# Designing a minibinder for a GatB/YqeY domain-containing protein

Our target is a GatB/YqeY domain-containing protein from Agathobacter rectalis.

Here is the target sequence: MEKKIRTLIKDSMINKDKVALTTYKSVLENAQKLAKDKKEDVNDSYIITSIKKEIKQLEDLLSYCKDGTDKYAETKRKIDIATSLLPQMTSEDEILDYLTSNKVEKDMGLCMRVLKVKFKDTLDGKMASQVVKKYINS

And here is the starting binder: SLEEELSDIIYAILLISAPVDLAKQFYIEQRKKGNLDKESYKMIVGGLQEVYDKLVDLKSKVKKLSIATIKYEAKVNQ

Structure prediction before any mutation:
């Protein structure tokens, strides 16, 4: 992910795309800070965390922008750019559909292991736990 | 407007900080390849890192002002 983001930064500078440059650099710089605080190199986990944090901040900012203004459109585009950097994360519906369709035994540990095997890096552990709890109690 | 000027300042900082980071990555790679002695690596990469950290901090401060300006203008223009 880091190499892809560095390429996108370089392309944004070449294309003079201010909105894209600002978004990609915010993601990379936040990831670099998170890694530095842990005395580690930047990795995909820090980048994903940085992307999610950037989206949350931009969504908060969007709530202060009037629809139809240039600032609203710019902020919305930043959200779209940051979202496009995320790996395709597994949705709650996909998790529930997989558990239901495969009739996975209603045990917390087994469900979590099955989901981790199936979805791997695209699985949000907290979301998966919440969906599994709902599935077990259904 | 103040928000537009702060946005331009952020962009100018990023136009400087991005090449500094690219240069740092280049010399890190040269060290890995054995093309750069340890003394030169420490001086060059250390210097680039110090400049980069200051630029990132400056950008962070300007970004905070930019966000505050947007929120203030939203209140005034409600």
């Amino acid at each position: 992910m880091e190499k892809k983001i560095r390429t996108l930064i370089k392309d944004s500078m070449i294309n003079k795309d201010k909105v894209a440059l600002t978004t990609y650099k915010s993601v990379l710089e936040n990831a670099q800070k998170l890694a530095k605080d842990k005395k580690e190199d930047v990795n995909d986990s820090y980048i994903i965390t940085s992307i999610k944090k950037e989206i949350k901040q931009l969504e908060d900012l969007l709530s202060y922008c009037k629809d139809g203004t240039d600032k609203y459109a710019e902020t919305k585009r930043k959200i779209d750019i940051a979202t496009s950097l995320l790996p395709q994360m597994t949705s709650e519906d996909e998790i529930l559909d997989y558990l239901t369709s495969n009739k996975v035994e209603k045990d917390m540990g087994l469900c979590m292991r099955v989901l981790k095997v199936k979805f791997k890096d695209t699985l949000d552990g907290k979301m998966a736990s919440q969906v599994v709890k709902k599935y077990i109690n259904s | 407007s103040l928000e537009e000027e702060l946005s331009d300042i952020i962009y100018a900082i990023l136009l400087i900080s991005a090449p500094v980071d690219l240069a740092k990555q280049f010399y890190i790679e040269q060290r890995k390849k054995g093309n750069l002695d340890k003394e030169s690596y420490k001086m060059i990469v250390g210097g680039l890192q110090e400049v980069y950290d200051k630029l990132v901090d400056l950008k962070s401060k300007v970004k905070k002002l930019s966000i505050a300006t947007i929120k203030y203008e939203a209140k005034v223009n409600q």

Every structure and binding change we discuss is a computational prediction, not an experimental observation.

## D21E+K71E

Predicted binding strength for the D21E+K71E variant seems far lower than for the incumbent, our best design so far, which here is the starting binder. In the binder's first helix, D21 forms a salt bridge with target R6 and a hydrogen bond with target Q32. In its second, K71 pairs with target D60 and rests against target Y64. The variant has no reliable placement on the target. Putting a negative charge near D60 could be responsible, but so could lengthening residue 21.

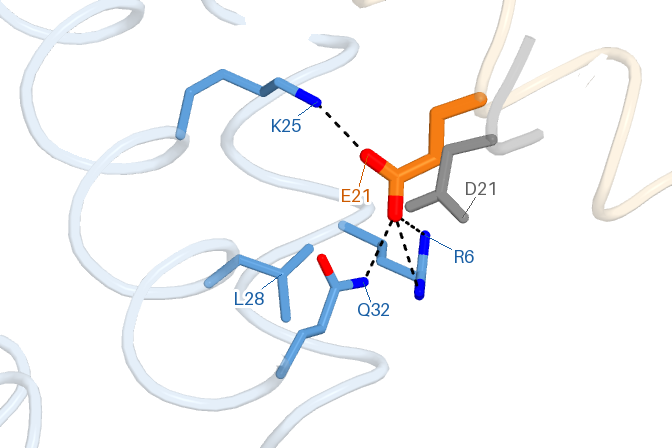
D21E near target R6, K25, L28 and Q32, with the old side chain gray, the new one orange and target residues blue. Throughout, dashed lines are the polar contacts of just the one model drawn; the text follows the consensus of the predictions, so the two can differ.

## E3D+L15K

The E3D+L15K variant looks, in the model, like neither a better nor a worse binder than the incumbent. In the first helix, the shorter D3 keeps the salt bridge to target K71, while K15 only grazes target M13, which leucine lay against. Binder D21 also loses its hydrogen bond to target Q32. These losses appear tolerable, but we keep neither mutation.

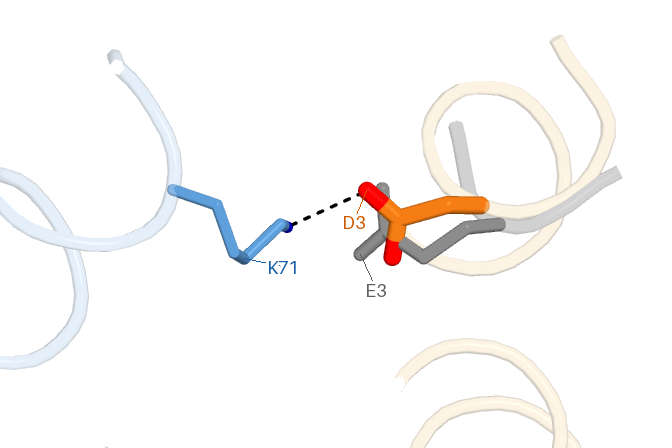
E3D beside target K71.

## D21H

D21H may render the binder less potent than the incumbent at binding the target, the prediction says. Histidine is bulkier than aspartate and lacks the negative charge that complements target R6, and the model cannot settle on a bound arrangement. With only one mutation, we can say that binder position 21 matters in its own right.

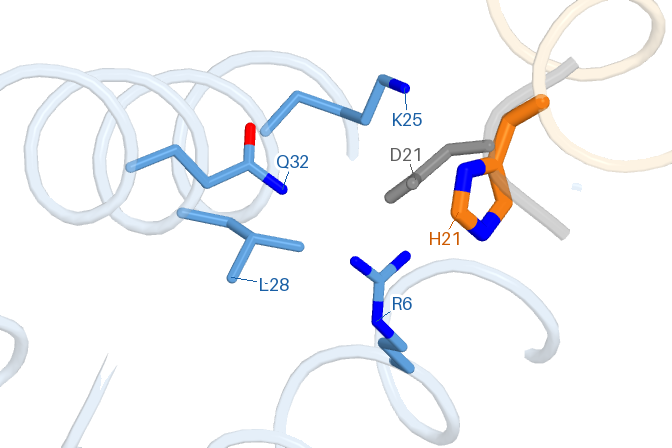
D21H near target R6, K25, L28 and Q32.

## S17A+D21R

Computed binding strength for S17A+D21R seems much lower than for the incumbent. Binder S17 only brushes target K25 and E29, whereas D21 supplies the salt bridge to target R6. Again we have no dependable structure to inspect. Repulsion between two arginines is a plausible cause, although we cannot exclude a cost from S17A.

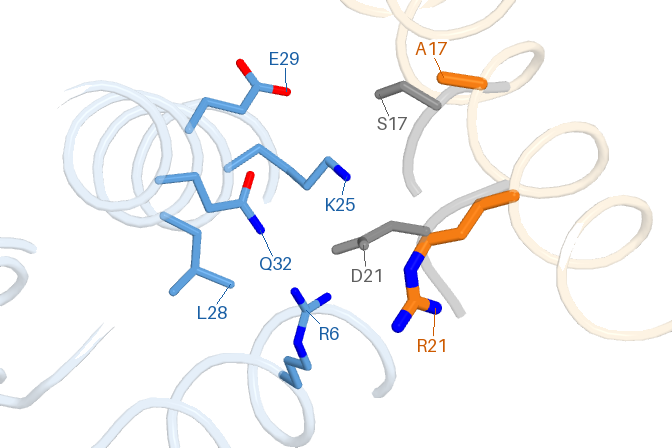
S17A+D21R near target R6, K25, L28, E29 and Q32.

## L22F+E73M

The L22F+E73M variant looks like a better binder than the incumbent in the prediction. Binder L22, in the first helix, has no lasting contact with the target, but the larger phenylalanine reaches target I9 and K10. An aromatic ring suits both isoleucine and the hydrocarbon stem of lysine. Position 73, in the second helix, makes no consistent contact before or after, and binder D21 lets go of target Q32.

The new packing is the likelier explanation, though neither mutation is tested alone. We carry both forward.

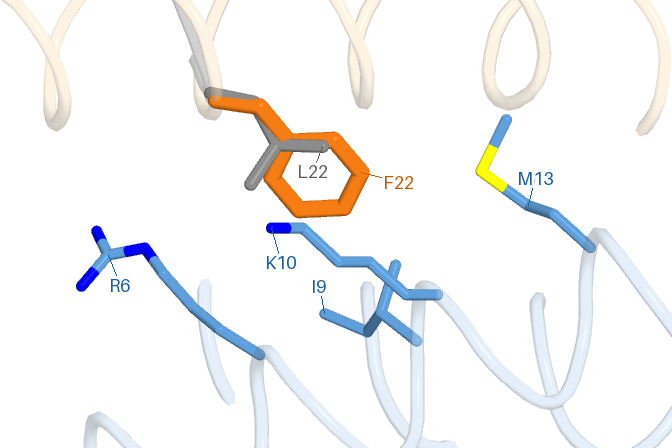
L22F near target R6, I9, K10 and M13.

## L36I+S66Y

L36I+S66Y is predicted to make the binder more potent than the incumbent at binding the target. Binder position 36 sits in a loop and has no regular target contact with either side chain. In the second helix, S66 has none either, but tyrosine carries its hydroxyl farther out and forms a hydrogen bond with target K71. Binder E3 meanwhile loses its hold on that lysine.

The tyrosine's reach may account for the gain, but the mutations come as a pair. Both join the incumbent.

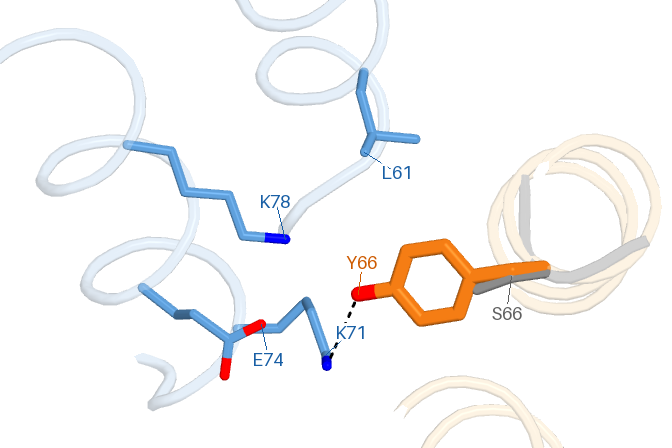
S66Y near target L61, K71, E74 and K78.

## Y52Q

Modelled binding strength for Y52Q seems lower than for the incumbent. From the binder's second helix, Y52 hydrogen-bonds to target K25 and Q32 and also lies against Q32. Glutamine can make hydrogen bonds too, but here it scarcely reaches Q32. Binder D21 regains its own bond to Q32, apparently too little to replace the tyrosine's ring and hydroxyl.

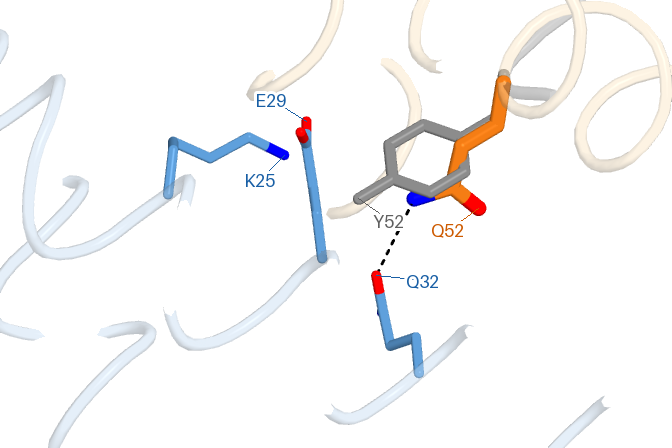
Y52Q near target K25, E29 and Q32.

## P19A+Y52W

The P19A+Y52W variant is computed to be a worse binder than the incumbent. In the first helix, A19 gives up proline's contact with target M13. W52 lies against target E29 and Q32 but makes neither of tyrosine's hydrogen bonds, and other contacts shift in both directions. Taken with Y52Q, this suggests that position 52 benefits from packing and hydrogen bonding together, though P19A may share the blame.

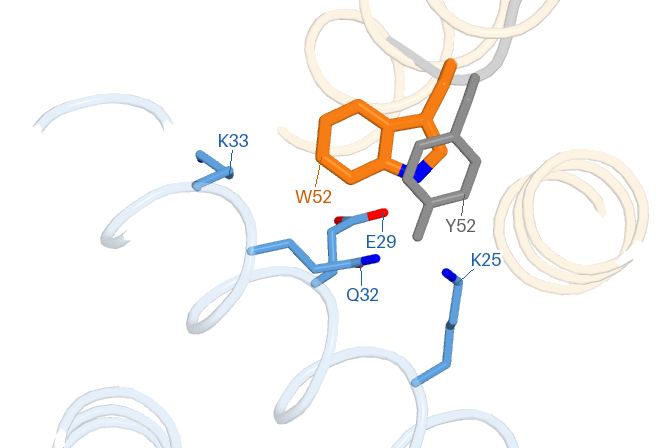
Y52W near target K25, E29, Q32 and K33.

## Y11I+I70P

Y11I+I70P may leave the binder far less potent than the incumbent, according to the model. Binder Y11 covers target K18 and L21, and binder I70 meets target L61. The variant's position on the target is uncertain. Isoleucine offers less surface than tyrosine, and proline could disrupt the second helix, so either mutation might explain the drop.

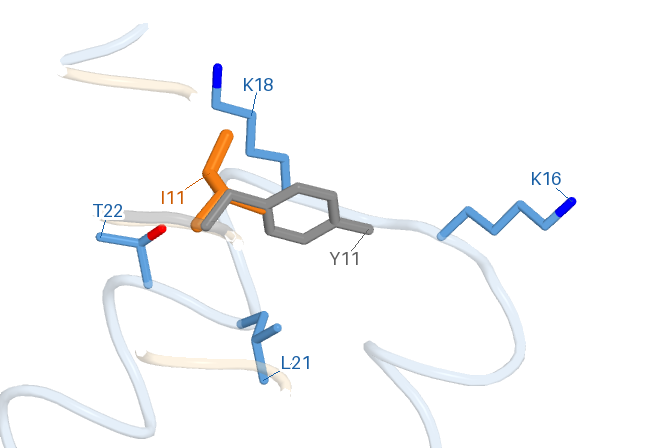
Y11I near target K16, K18, L21 and T22, with the variant laid onto the earlier design's pose.

## L15K+K63R

Predicted binding strength for L15K+K63R seems level with the incumbent. Binder L15 now nestles against target M13 and L21, and lysine makes only glancing contact with them. In the second helix, R63 preserves the salt bridge to target E54 and trades a hydrogen bond with target Q57 for one with target S26. Binder I70 gains contact with target K71. Both pairings suggest that L15K is tolerated, but the incumbent stays.

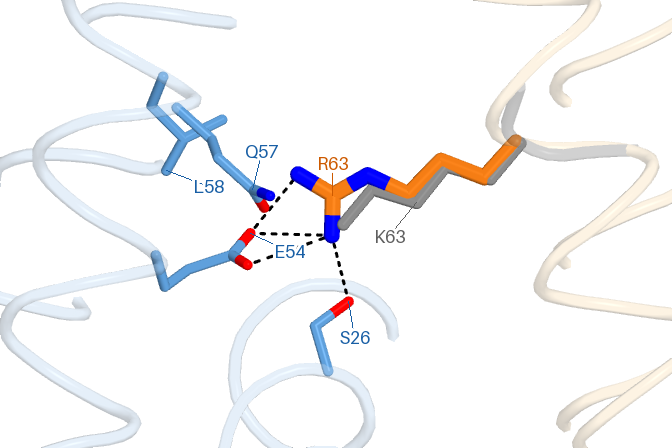
K63R near target S26, E54, Q57 and L58.

## Q25E+K63N

The Q25E+K63N variant looks about as good a binder as the incumbent in the prediction. In the first helix, E25 keeps glutamine's packing against target R6 and adds a salt bridge, but comes close to the similarly charged target E2. N63 loses both the bridge to target E54 and the bond to target Q57, while binder Y66 gains a hydrogen bond to target E74, among other shifts. Gains and losses may cancel, or these contacts may matter little. We keep neither mutation.

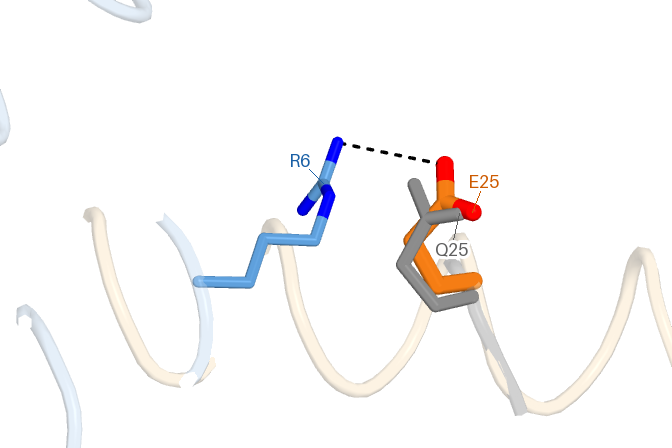
Q25E beside target R6.

## D21W

D21W is expected to render the binder much less potent than the incumbent at binding the target. Tryptophan still touches target R6 but cannot form aspartate's salt bridge, and neighboring binder F22 loses a contact with target M13. Every substitution we have seen at position 21 is larger than aspartate, and only glutamate retains its charge. A short, acidic side chain therefore seems the best fit.

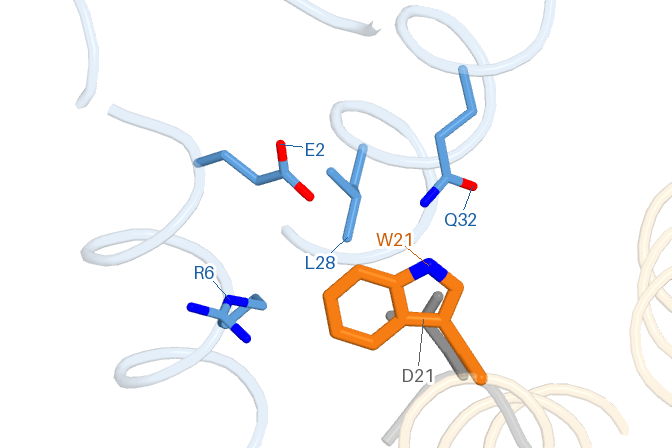
D21W near target E2, R6, L28 and Q32.

## A18L+Q25M

Computed binding strength for A18L+Q25M seems far below that of the incumbent. In the first helix, leucine extends alanine's contact with target M13 to target L21 and K25, and methionine stays against target R6. Yet binder L15 loses both M13 and L21, and binder S7 loses its hydrogen bond to target K18. Perhaps leucine crowds a snug spot and displaces its neighbors, although Q25M could contribute.

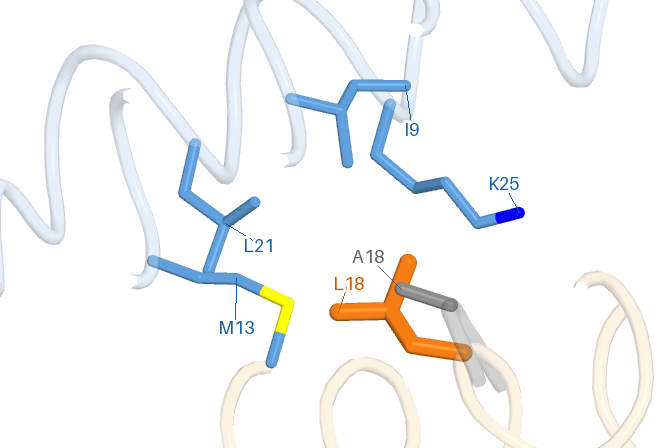
A18L near target I9, M13, L21 and K25.

## D8E+Y66I

The D8E+Y66I variant looks like a much worse binder than the incumbent in the model. In the first helix, E8 retains the salt bridge to target K18, but nearby binder S7 loses its bond to that lysine, and L15 parts from target L21. I66 has no hydroxyl and loses the hydrogen bond to target K71, although binder E3 and I70 pick up contacts there. This fits a useful role for Y66, without clearing D8E.

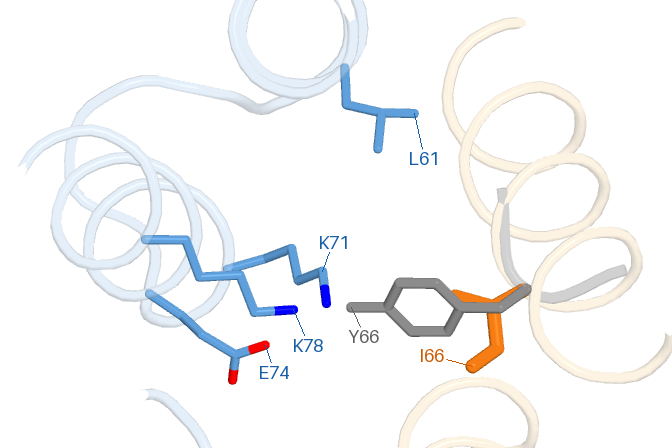
Y66I near target L61, K71, E74 and K78.

## D53N+A74Q

D53N+A74Q may make the binder less potent than the incumbent, by prediction. Both positions lie in the second helix. Neutral N53 gives up aspartate's salt bridge and hardly meets target K36, while Q74 sits against target Y64 as alanine does. The lost charge is the visible suspect, but the larger side chain at 74 may also carry a cost.

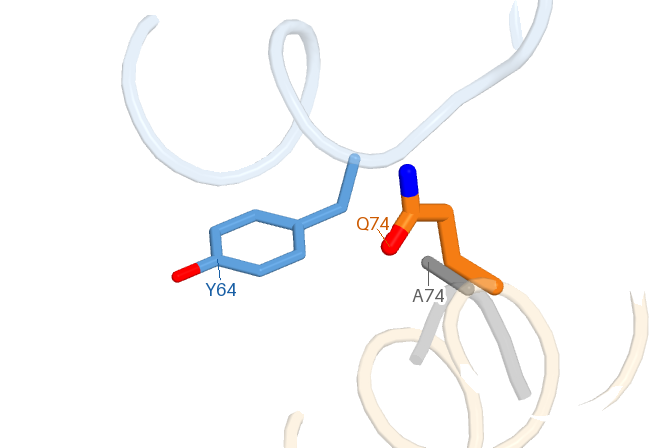
A74Q beside target Y64.

## L14D

Predicted binding strength for L14D seems higher than for the incumbent. In the first helix, aspartate keeps leucine's contacts with target L21, T22 and K25, while coming close to the negatively charged target E29. Target K25 gains a hydrogen bond from binder S17 and contact with A18, and loses its bond to Y52. Binder K63 gains a hydrogen bond to target S26, and I67 loses contact with target Q57.

An acid might favorably reposition K25, but no salt bridge appears, and the contacts do not fully explain the gain. We keep L14D.

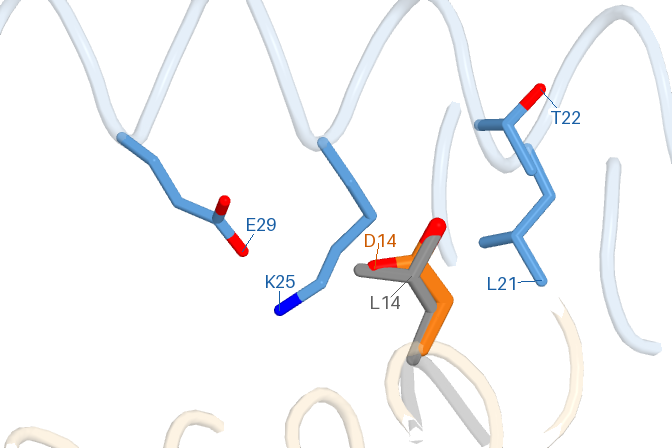
L14D near target L21, T22, K25 and E29.

## The final design

Our best design carries L14D, L22F, L36I, S66Y and E73M. It is predicted to bind far better than the starting binder, and the model is confident in its interface.

Here is its sequence: SLEEELSDIIYAIDLISAPVDFAKQFYIEQRKKGNIDKESYKMIVGGLQEVYDKLVDLKSKVKKLYIATIKYMAKVNQ

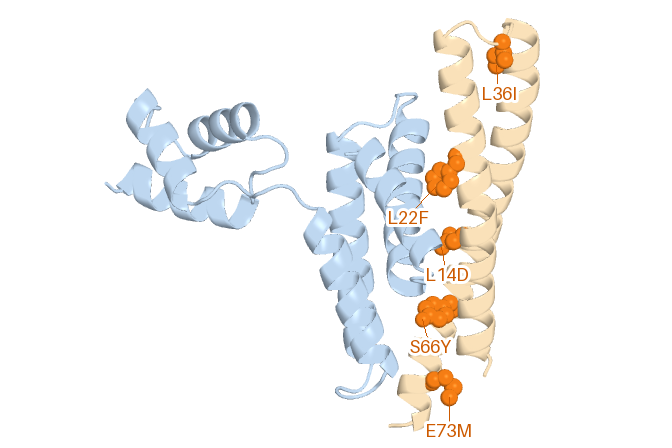
The whole final complex, with the target pale blue, the binder pale orange and side chains that differ from the start as orange spheres.

## What this target wants

Along the binder's first helix, the predictions favor short acids at 21, facing target R6, and at 14, beside target K25. Each is supported by a variant with a single mutation. With less direct evidence, they favor aromatic F22 against target I9 and K10, Y11 over target K18 and L21, D8 paired with K18, and compact A18 and P19 beside target M13.

Along the second helix, they favor tyrosine at 52 for packing and hydrogen bonding with target Q32. Paired mutations also point to Y66 reaching target K71, hydrophobic I70 against target L61, and a positive charge at binder position 71 opposite target D60. Binder positions 3, 15 and 63 appear more forgiving.

The predictions argue most clearly against bulky, non-acidic residues at 21 and against glutamine at 52. Enlarging 18, removing the charge at 53 and putting proline at 70 also look risky, though each is seen only alongside another mutation. Overall, the modelled target favors well-placed charges and aromatic rings, and extra bulk is no guarantee of a better fit.